The target is a TetR/AcrR family transcriptional regulator from Myxococcia. The site is a largely helical surface that draws on three separate stretches of the chain and mixes hydrophobic side chains, charged groups and accessible backbone.

The target sequence is: MPAPGRSHGRSDKRQRIIEAAVEVFAEKGFFGARVSEIAEAAGVADGTIYLYFKSKDDILISVFEEKMTWIVRRLQEILSPIEGAEAKLRRYVVEHLQLVLEQPKLIQVLTVELRQSARFVKQHSPKGFAKYLAVIGHILDEGQRTGVFLTSLDTGLFRRVIFGAIDEISLEWVLGGPPADPHAAAHQVADFILRGLCVRGHPADVPQIDNRET

We start from a 94-residue minibinder that faces the site with helices 1 and 4: MSDLLRKYLEQLALMVQDEKDDDDDDDDDDDDNYDKMLKLIDKALKKADNGGDPEAILKILQKIADVVDNSGDPDFRFQVYWMLRVLRRLVARA

This is the structural model for those sequences.
């Protein structure tokens, strides 16, 4: 299998800048990072950055939007073959928290550094955030339609409740490190959330996805 | 002192300095507040570097919160409060 290392012009440079920006923002922080450091890490000239981005804030917001789109696609791909809303929700929790373990620098940028941008703070309902909430919302809607989840729950409210729980855990793991058994912790979080969502007497035969065995 | 605690104290100082430099509508009270915050951040850095009592550092962080409460810029207040939330977690780990 050939290893693609080819540069494809403008699209390739923009992508290299995005990837370099994650590394530099994670290492230096938003306010400490210089555009020249991002350019150096991306292997482009200093002035080349400004062909793609208007400012450091524009770079950070672009990192957010592109990485959120990537996370949403990853989750949609992982969840699509899974039968049942309960199994989808469990898998969603496990996969998000697994991403925190696999890419802590990215998660640090998306949780801590992003809120340092005044331009981002002023946004109401950023596109990438709305797409992420829709992943959770579709699981909740399916569970209500199929009788697995309580229909008394407002799905607009509870997609934010679930996101808030996962985001808080992500922040804690990034800043304080994960617990001794983070996979078990992710399943405990999923168990807690599902007890609150599921109709009483929920069937025990819904498959539990256990990443420890894979 | 944890490397993350020092990093984010320094980031808070850079954020406050950047806001001070960008403030075109200079109210005398706002200038005093930026300078107060910068002094408090420096004090927190020195205590953290000297193995200072975490409770003493938390008291300094609360004083920074009290100063920023007087800011008329709600976006800046949010940014400072967000960073103080991060810093409090890092101090509690120490």
């Amino acid at each position: 299998m050939p290893a693609p290392g080819r540069s494809h012009g403008r699209s390739d440079k923009r992508q290299r800048i995005i990837e370099a920006a994650v590394e530099v923002f994670a290492e230096k922080g938003f306010f400490g990072a210089r555009v020249s450091e991002i350019a150096e890490a991306a292997g482009v000239a200093d002035g080349t950055i400004y062909l793609y981005f208007k400012s450091k804030d524009d770079i950070l917001i672009s990192v957010f939007e592109e990485k959120m789109t990537w996370i949403v696609r990853r989750l949609q791909e992982i969840l699509s073959p899974i039968e049942g809303a309960e199994a989808k929700l469990r898998r969603y929790v496990v996969e998000h928290l697994q991403l925190v373990l696999e890419q802590p620098k990215l998660i640090q940028v998306l949780t801590v550094e992003l809120r340092q941008s005044a331009r981002f703070v002023k946004q109401h309902s950023p596109k990438g955030f709305a797409k992420y909430l829709a992943v959770i919302g579709h699981i909740l809607d399916e569970g209500q339609r199929t009788g697995v989840f309580l229909t008394s729950l407002d799905t607009g409210l509870f997609r934010r409740v679930i996101f808030g729980a996962i985001d808080e855990i992500s922040l804690e793991w990034v800043l304080g490190g994960p617990p001794a058994d983070p996979h078990a912790a992710a399943h405990q979080v999923a168990d807690f959330i599902l007890r609150g969502l599921c109709v009483r007497g929920h069937p025990a035969d819904v498959p539990q996805i256990d990443n420890r065995e894979t | 002192m944890s490397d993350l605690l020092r990093k984010y104290l320094e980031q808070l100082a850079l954020m406050v300095q950047d806001e001070k430099d960008d403030d075109d509508d200079d109210d005398d009270d706002d200038d005093d507040n930026y300078d107060k915050m910068l002094k408090l951040i420096d004090k927190a850095l020195k205590k953290a570097d000297n193995g200072g009592d975490p409770e003493a550092i938390l008291k300094i962080l609360q004083k920074i919160a009290d100063v920023v409460d007087n800011s008329g810029d709600p976006d800046f207040r949010f940014q400072v409060y967000w960073m103080l939330r991060v810093l409090r977690r890092l101090v509690a780990r120490a």

All structures and binding outcomes here are computed predictions, and none has been checked by experiment. Each variant is made from the current lead, the best design so far.

Consider L4W, in helix 1, where the binder's leucine only grazes target Leu175. Relative to the starting design, predicted affinity is neither raised nor lowered. The tryptophan reaches target Gln108, Val174 and Leu175, while binder Lys7 loses its salt bridge to target Glu113. The two effects may cancel, and Leu4 stays.

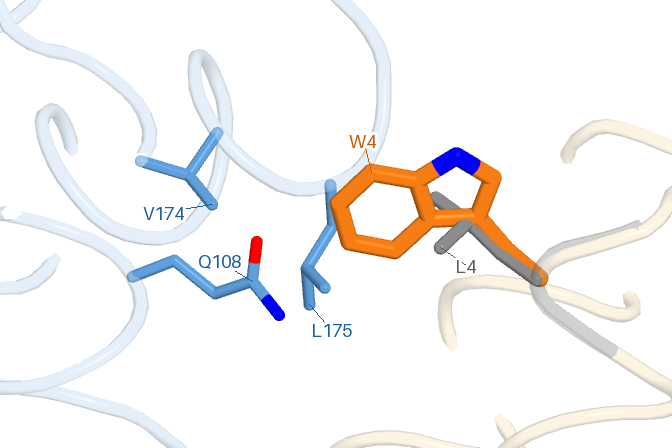
L4W, with the old side chain in gray, the new one in orange, and target Gln108, Val174 and Leu175 in blue. These views use one predicted model apiece and draw its polar contacts as dashes; the text follows the consensus of the predictions, so the two can differ.

R89K replaces a helix 4 arginine that forms salt bridges with target Glu168 and Glu172 and rests on Leu171. It yields a binder predicted to grip the target about as firmly as the current lead. Lysine keeps those contacts and adds target Leu175, so one long cation seems to stand in for the other. The substitution is not kept.

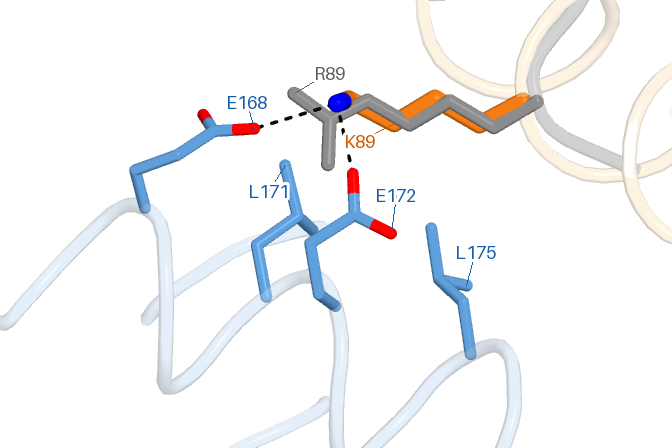
R89K beside target Glu168, Leu171, Glu172 and Leu175.

V86P changes a helix 4 valine that sits against target Val112 and Leu175. In this variant, predicted recognition of the target is far poorer than in the current lead. The binder cannot be placed reliably, so there are no new contacts to read. Proline lacks a backbone amide hydrogen and probably disrupts the helix. Val86 stays.

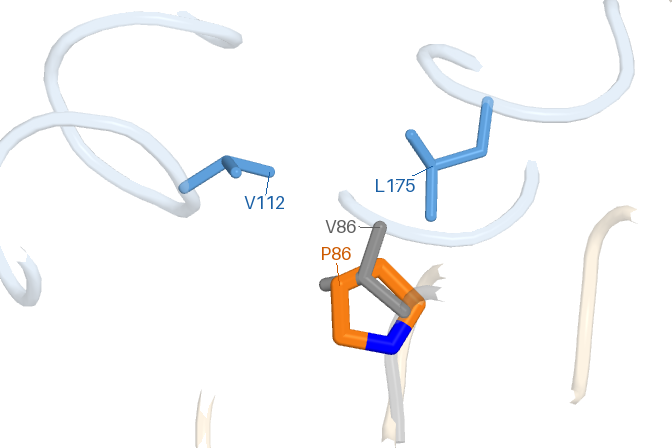
V86P with target Val112 and Leu175.

Y8I removes a helix 1 tyrosine that hydrogen-bonds to target Gln108 and Glu113 and lies against Val112 and Glu113. Carrying it, the binder is severely impaired in predicted binding, and no dependable complex emerges. Isoleucine offers neither the flat ring nor the hydroxyl, and both losses may matter. Tyr8 is retained.

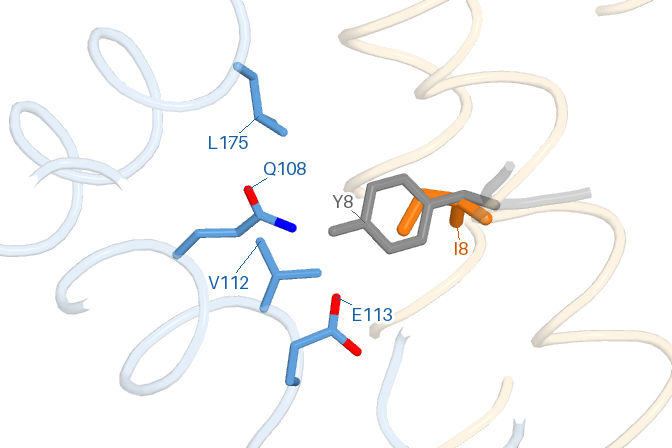
Y8I with target Gln108, Val112, Glu113 and Leu175.

Now, when it comes to F78A, which trims a helix 4 ring in contact with target Arg115 and Val121, modelled binding stays about where it was. Alanine makes no persistent contact, which suggests that the ring contributes little despite lying at the interface. The current lead is unchanged.

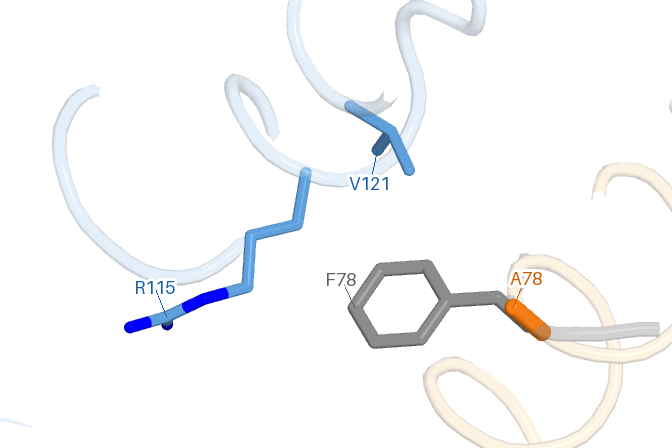
F78A beside target Arg115 and Val121.

Consider L90K, at a helix 4 leucine that leans on target Leu175. Relative to the current lead, predicted affinity is lowered. The binding geometry is uncertain, but a charged group is plausibly a poor neighbour for that hydrophobic target side chain. We keep Leu90.

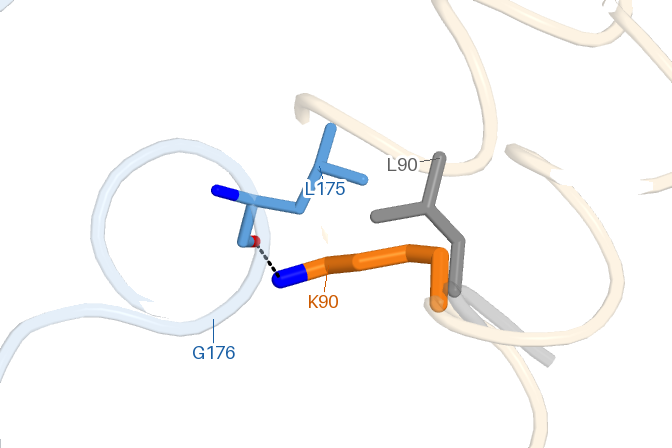
L90K with target Leu175 and Gly176.

R89I returns to the binder arginine that pairs with target Glu168 and Glu172 and touches Leu171. It yields a binder expected to hold on about as firmly as the current lead. Isoleucine gives up the salt bridges and settles against target Leu171 and Leu175, so hydrophobic contact apparently makes up for the charge. It is not carried forward.

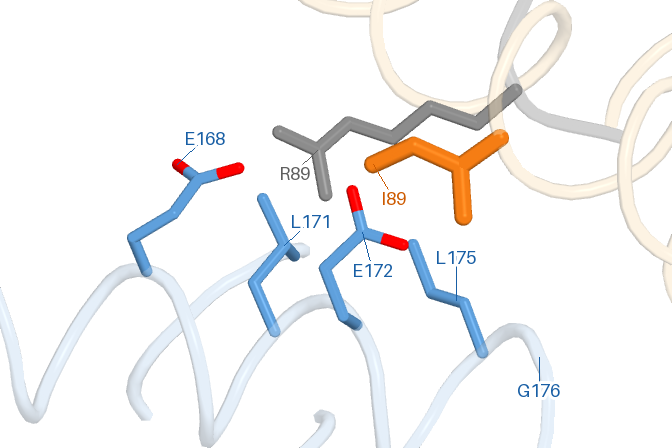
R89I among target Glu168, Leu171, Glu172, Leu175 and Gly176.

Y8F takes only the hydroxyl from binder Tyr8, which hydrogen-bonds to target Gln108 and Glu113 and covers Val112. In this variant, computed recognition is poorer than in the current lead, and the binder finds no trustworthy placement. The drop is smaller than with isoleucine, suggesting that the ring and the hydroxyl each contribute. Tyrosine stays.

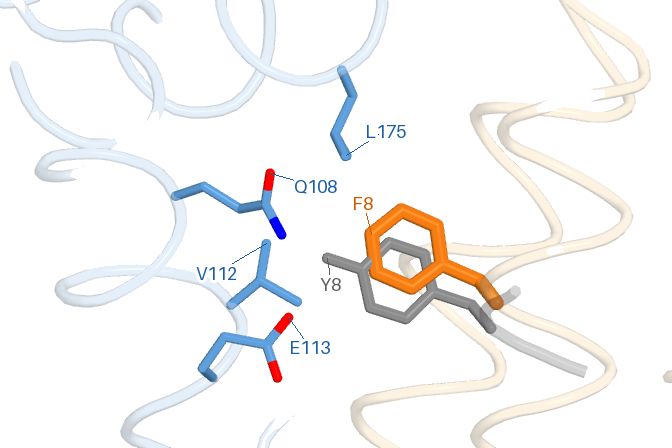
Y8F with target Gln108, Val112, Glu113 and Leu175.

Q11N shortens a helix 1 glutamine that hydrogen-bonds to the backbone of target Lys28 and Phe31 and touches Gly29. Carrying it, the binder is improved in predicted binding and becomes the current lead. Asparagine keeps those contacts, adds a hydrogen bond to the backbone of target Gly32, and nestles against Phe31. Binder Lys7 also comes to rest on target Lys28, losing its salt bridge to Glu113. The shorter amide probably fits this run of backbone more closely.

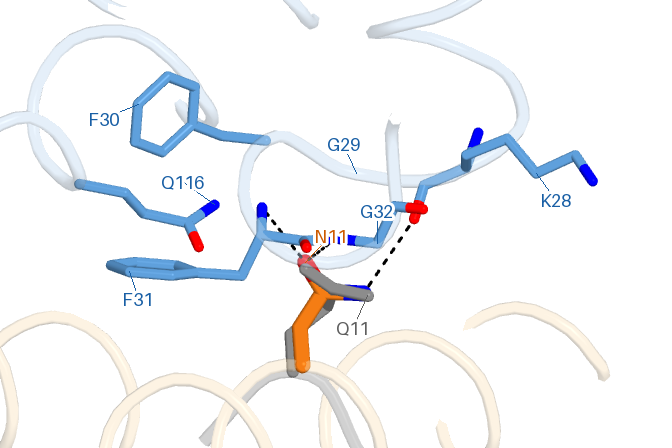
Q11N with target Lys28, Gly29, Phe30, Gly32, Phe31 and Gln116.

Now for Q79R, where the helix 4 glutamine hydrogen-bonds to the backbone of target Gln116 and contacts Ala118. Modelled binding gets better. Arginine preserves both interactions and also lies along target Gln116 and Val121. No salt bridge appears, so the gain more likely comes from the longer side chain than from its charge. Arg79 joins Asn11 in the current lead.

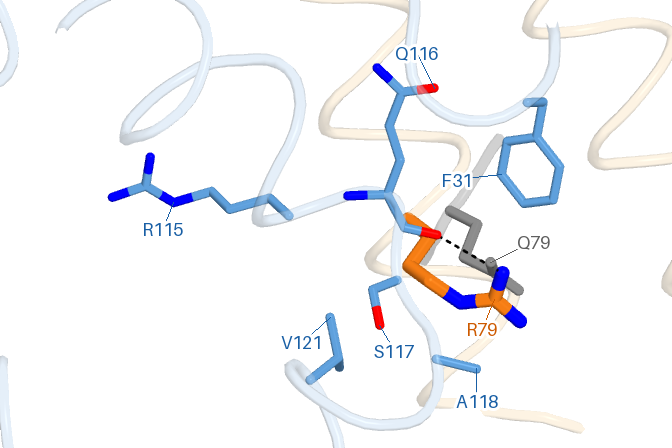
Q79R with target Phe31, Arg115, Gln116, Ser117, Ala118 and Val121.

Consider R89Y. In the current lead, this arginine pairs with target Glu168 and contacts Leu171 and Leu175. Predicted affinity is raised, and the substitution is carried forward. In this model the tyrosine contacts only target Leu175, so the contacts do not explain the gain. Since lysine and isoleucine made little difference, a broad ring may simply suit this surface better.

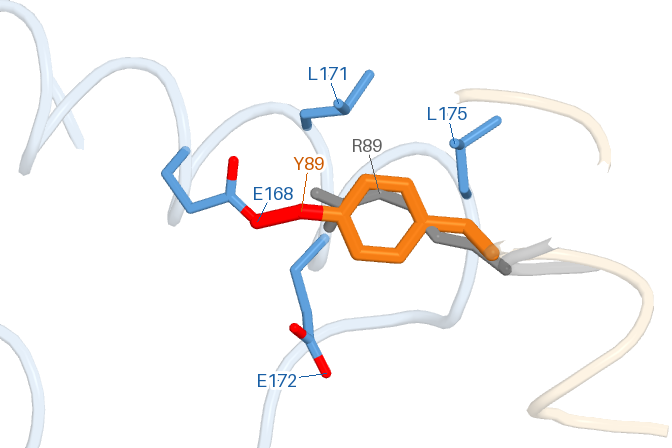
R89Y beside target Glu168, Leu171, Glu172 and Leu175.

R93H alters an arginine near the binder's C-terminus that touches target Gly176 and hydrogen-bonds to its backbone. It yields a binder predicted to grip about as firmly as the current lead. Histidine has no lasting contact with the target, so the arginine's interactions are probably dispensable. Arg93 nevertheless stays.

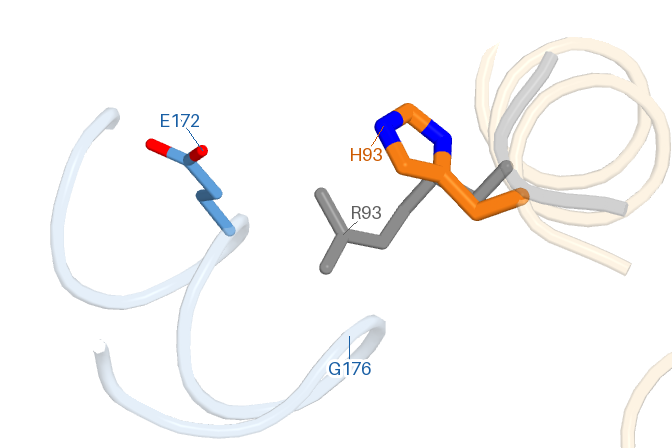
R93H with target Glu172 and Gly176.

L14M swaps a helix 1 leucine that rests on target Phe31. In this variant, predicted recognition roughly equals that of the current lead. Methionine holds on to target Phe31 and extends to Gly32, so either hydrophobic side chain seems adequate. Leu14 is retained.

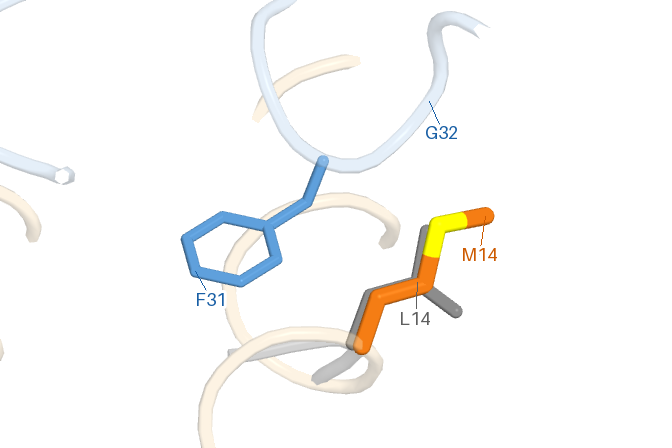
L14M beside target Phe31 and Gly32.

L4V shortens the binder leucine that only brushes target Leu175. Carrying it, the binder is improved in computed binding and becomes the current lead. Valine makes no consistent target contact, so the interface offers no direct explanation. A subtle effect on how the start of helix 1 sits is possible.

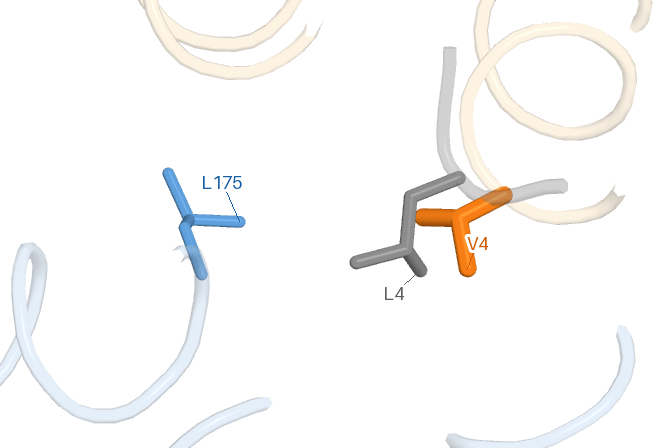
L4V with target Leu175.

Now, when it comes to Y8Q, the binder's tyrosine is still hydrogen-bonded to target Gln108 and Glu113 and seated against Val112 and Glu113. With the substitution, predicted binding gets far worse. Glutamine keeps only the hydrogen bond to target Glu113, and binder Asn11 loses its bonds to the backbone of target Lys28 and Phe31. Tyr8 thus appears to help position its neighbours along the helix, and it stays.

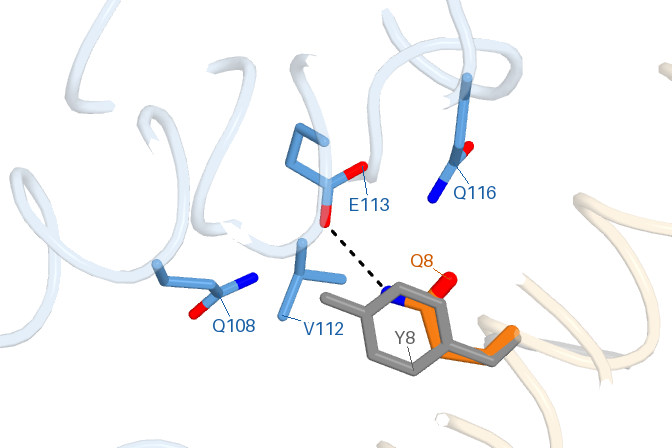
Y8Q with target Gln108, Val112, Glu113 and Gln116.

The best design overall carries L4V, Q11N, Q79R and R89Y. Its interface is modelled with confidence, and it is predicted to bind far better than the starting design.

Its sequence is: MSDVLRKYLENLALMVQDEKDDDDDDDDDDDDNYDKMLKLIDKALKKADNGGDPEAILKILQKIADVVDNSGDPDFRFRVYWMLRVLRYLVARA

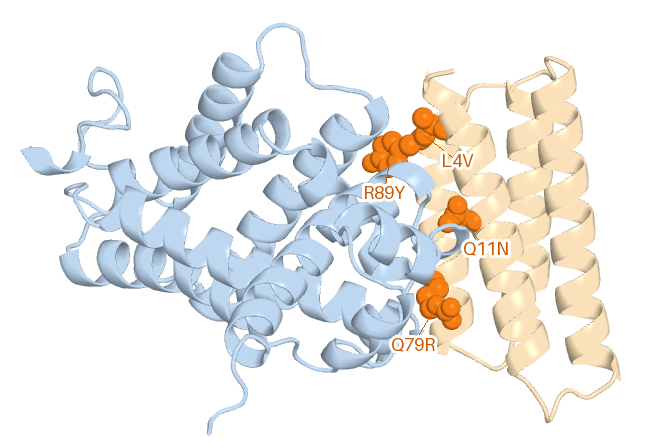
The final complex, with the target in pale blue, the binder in pale orange, and side chains that differ from the start as orange spheres.

On helix 1, the predictions favor tyrosine at position 8, with its ring against target Val112 and hydrogen bonds to Gln108 and Glu113. They prefer the short amide of asparagine at 11, facing the target backbone from Lys28 to Gly32. Leucine or methionine at 14 covers target Phe31. Valine is favored at 4 for unclear reasons, whereas the extra contacts of tryptophan bring no benefit.

On helix 4, they favor arginine at 79, lying along target Gln116, Ala118 and Val121, and the hydrophobic valine and leucine at 86 and 90. Position 89 does not need a charge and does best with tyrosine, which in the final model hydrogen-bonds to target Glu168 and touches Leu171 and Leu175. Binder Trp82 sits among target Val112, Arg115 and Leu171, and binder Arg85 pairs with target Glu168, but neither is tested by substitution. Positions 78 and 93 look tolerant. The changes to avoid, by these predictions, are losing the ring or hydroxyl at 8, putting proline at 86, and putting lysine at 90.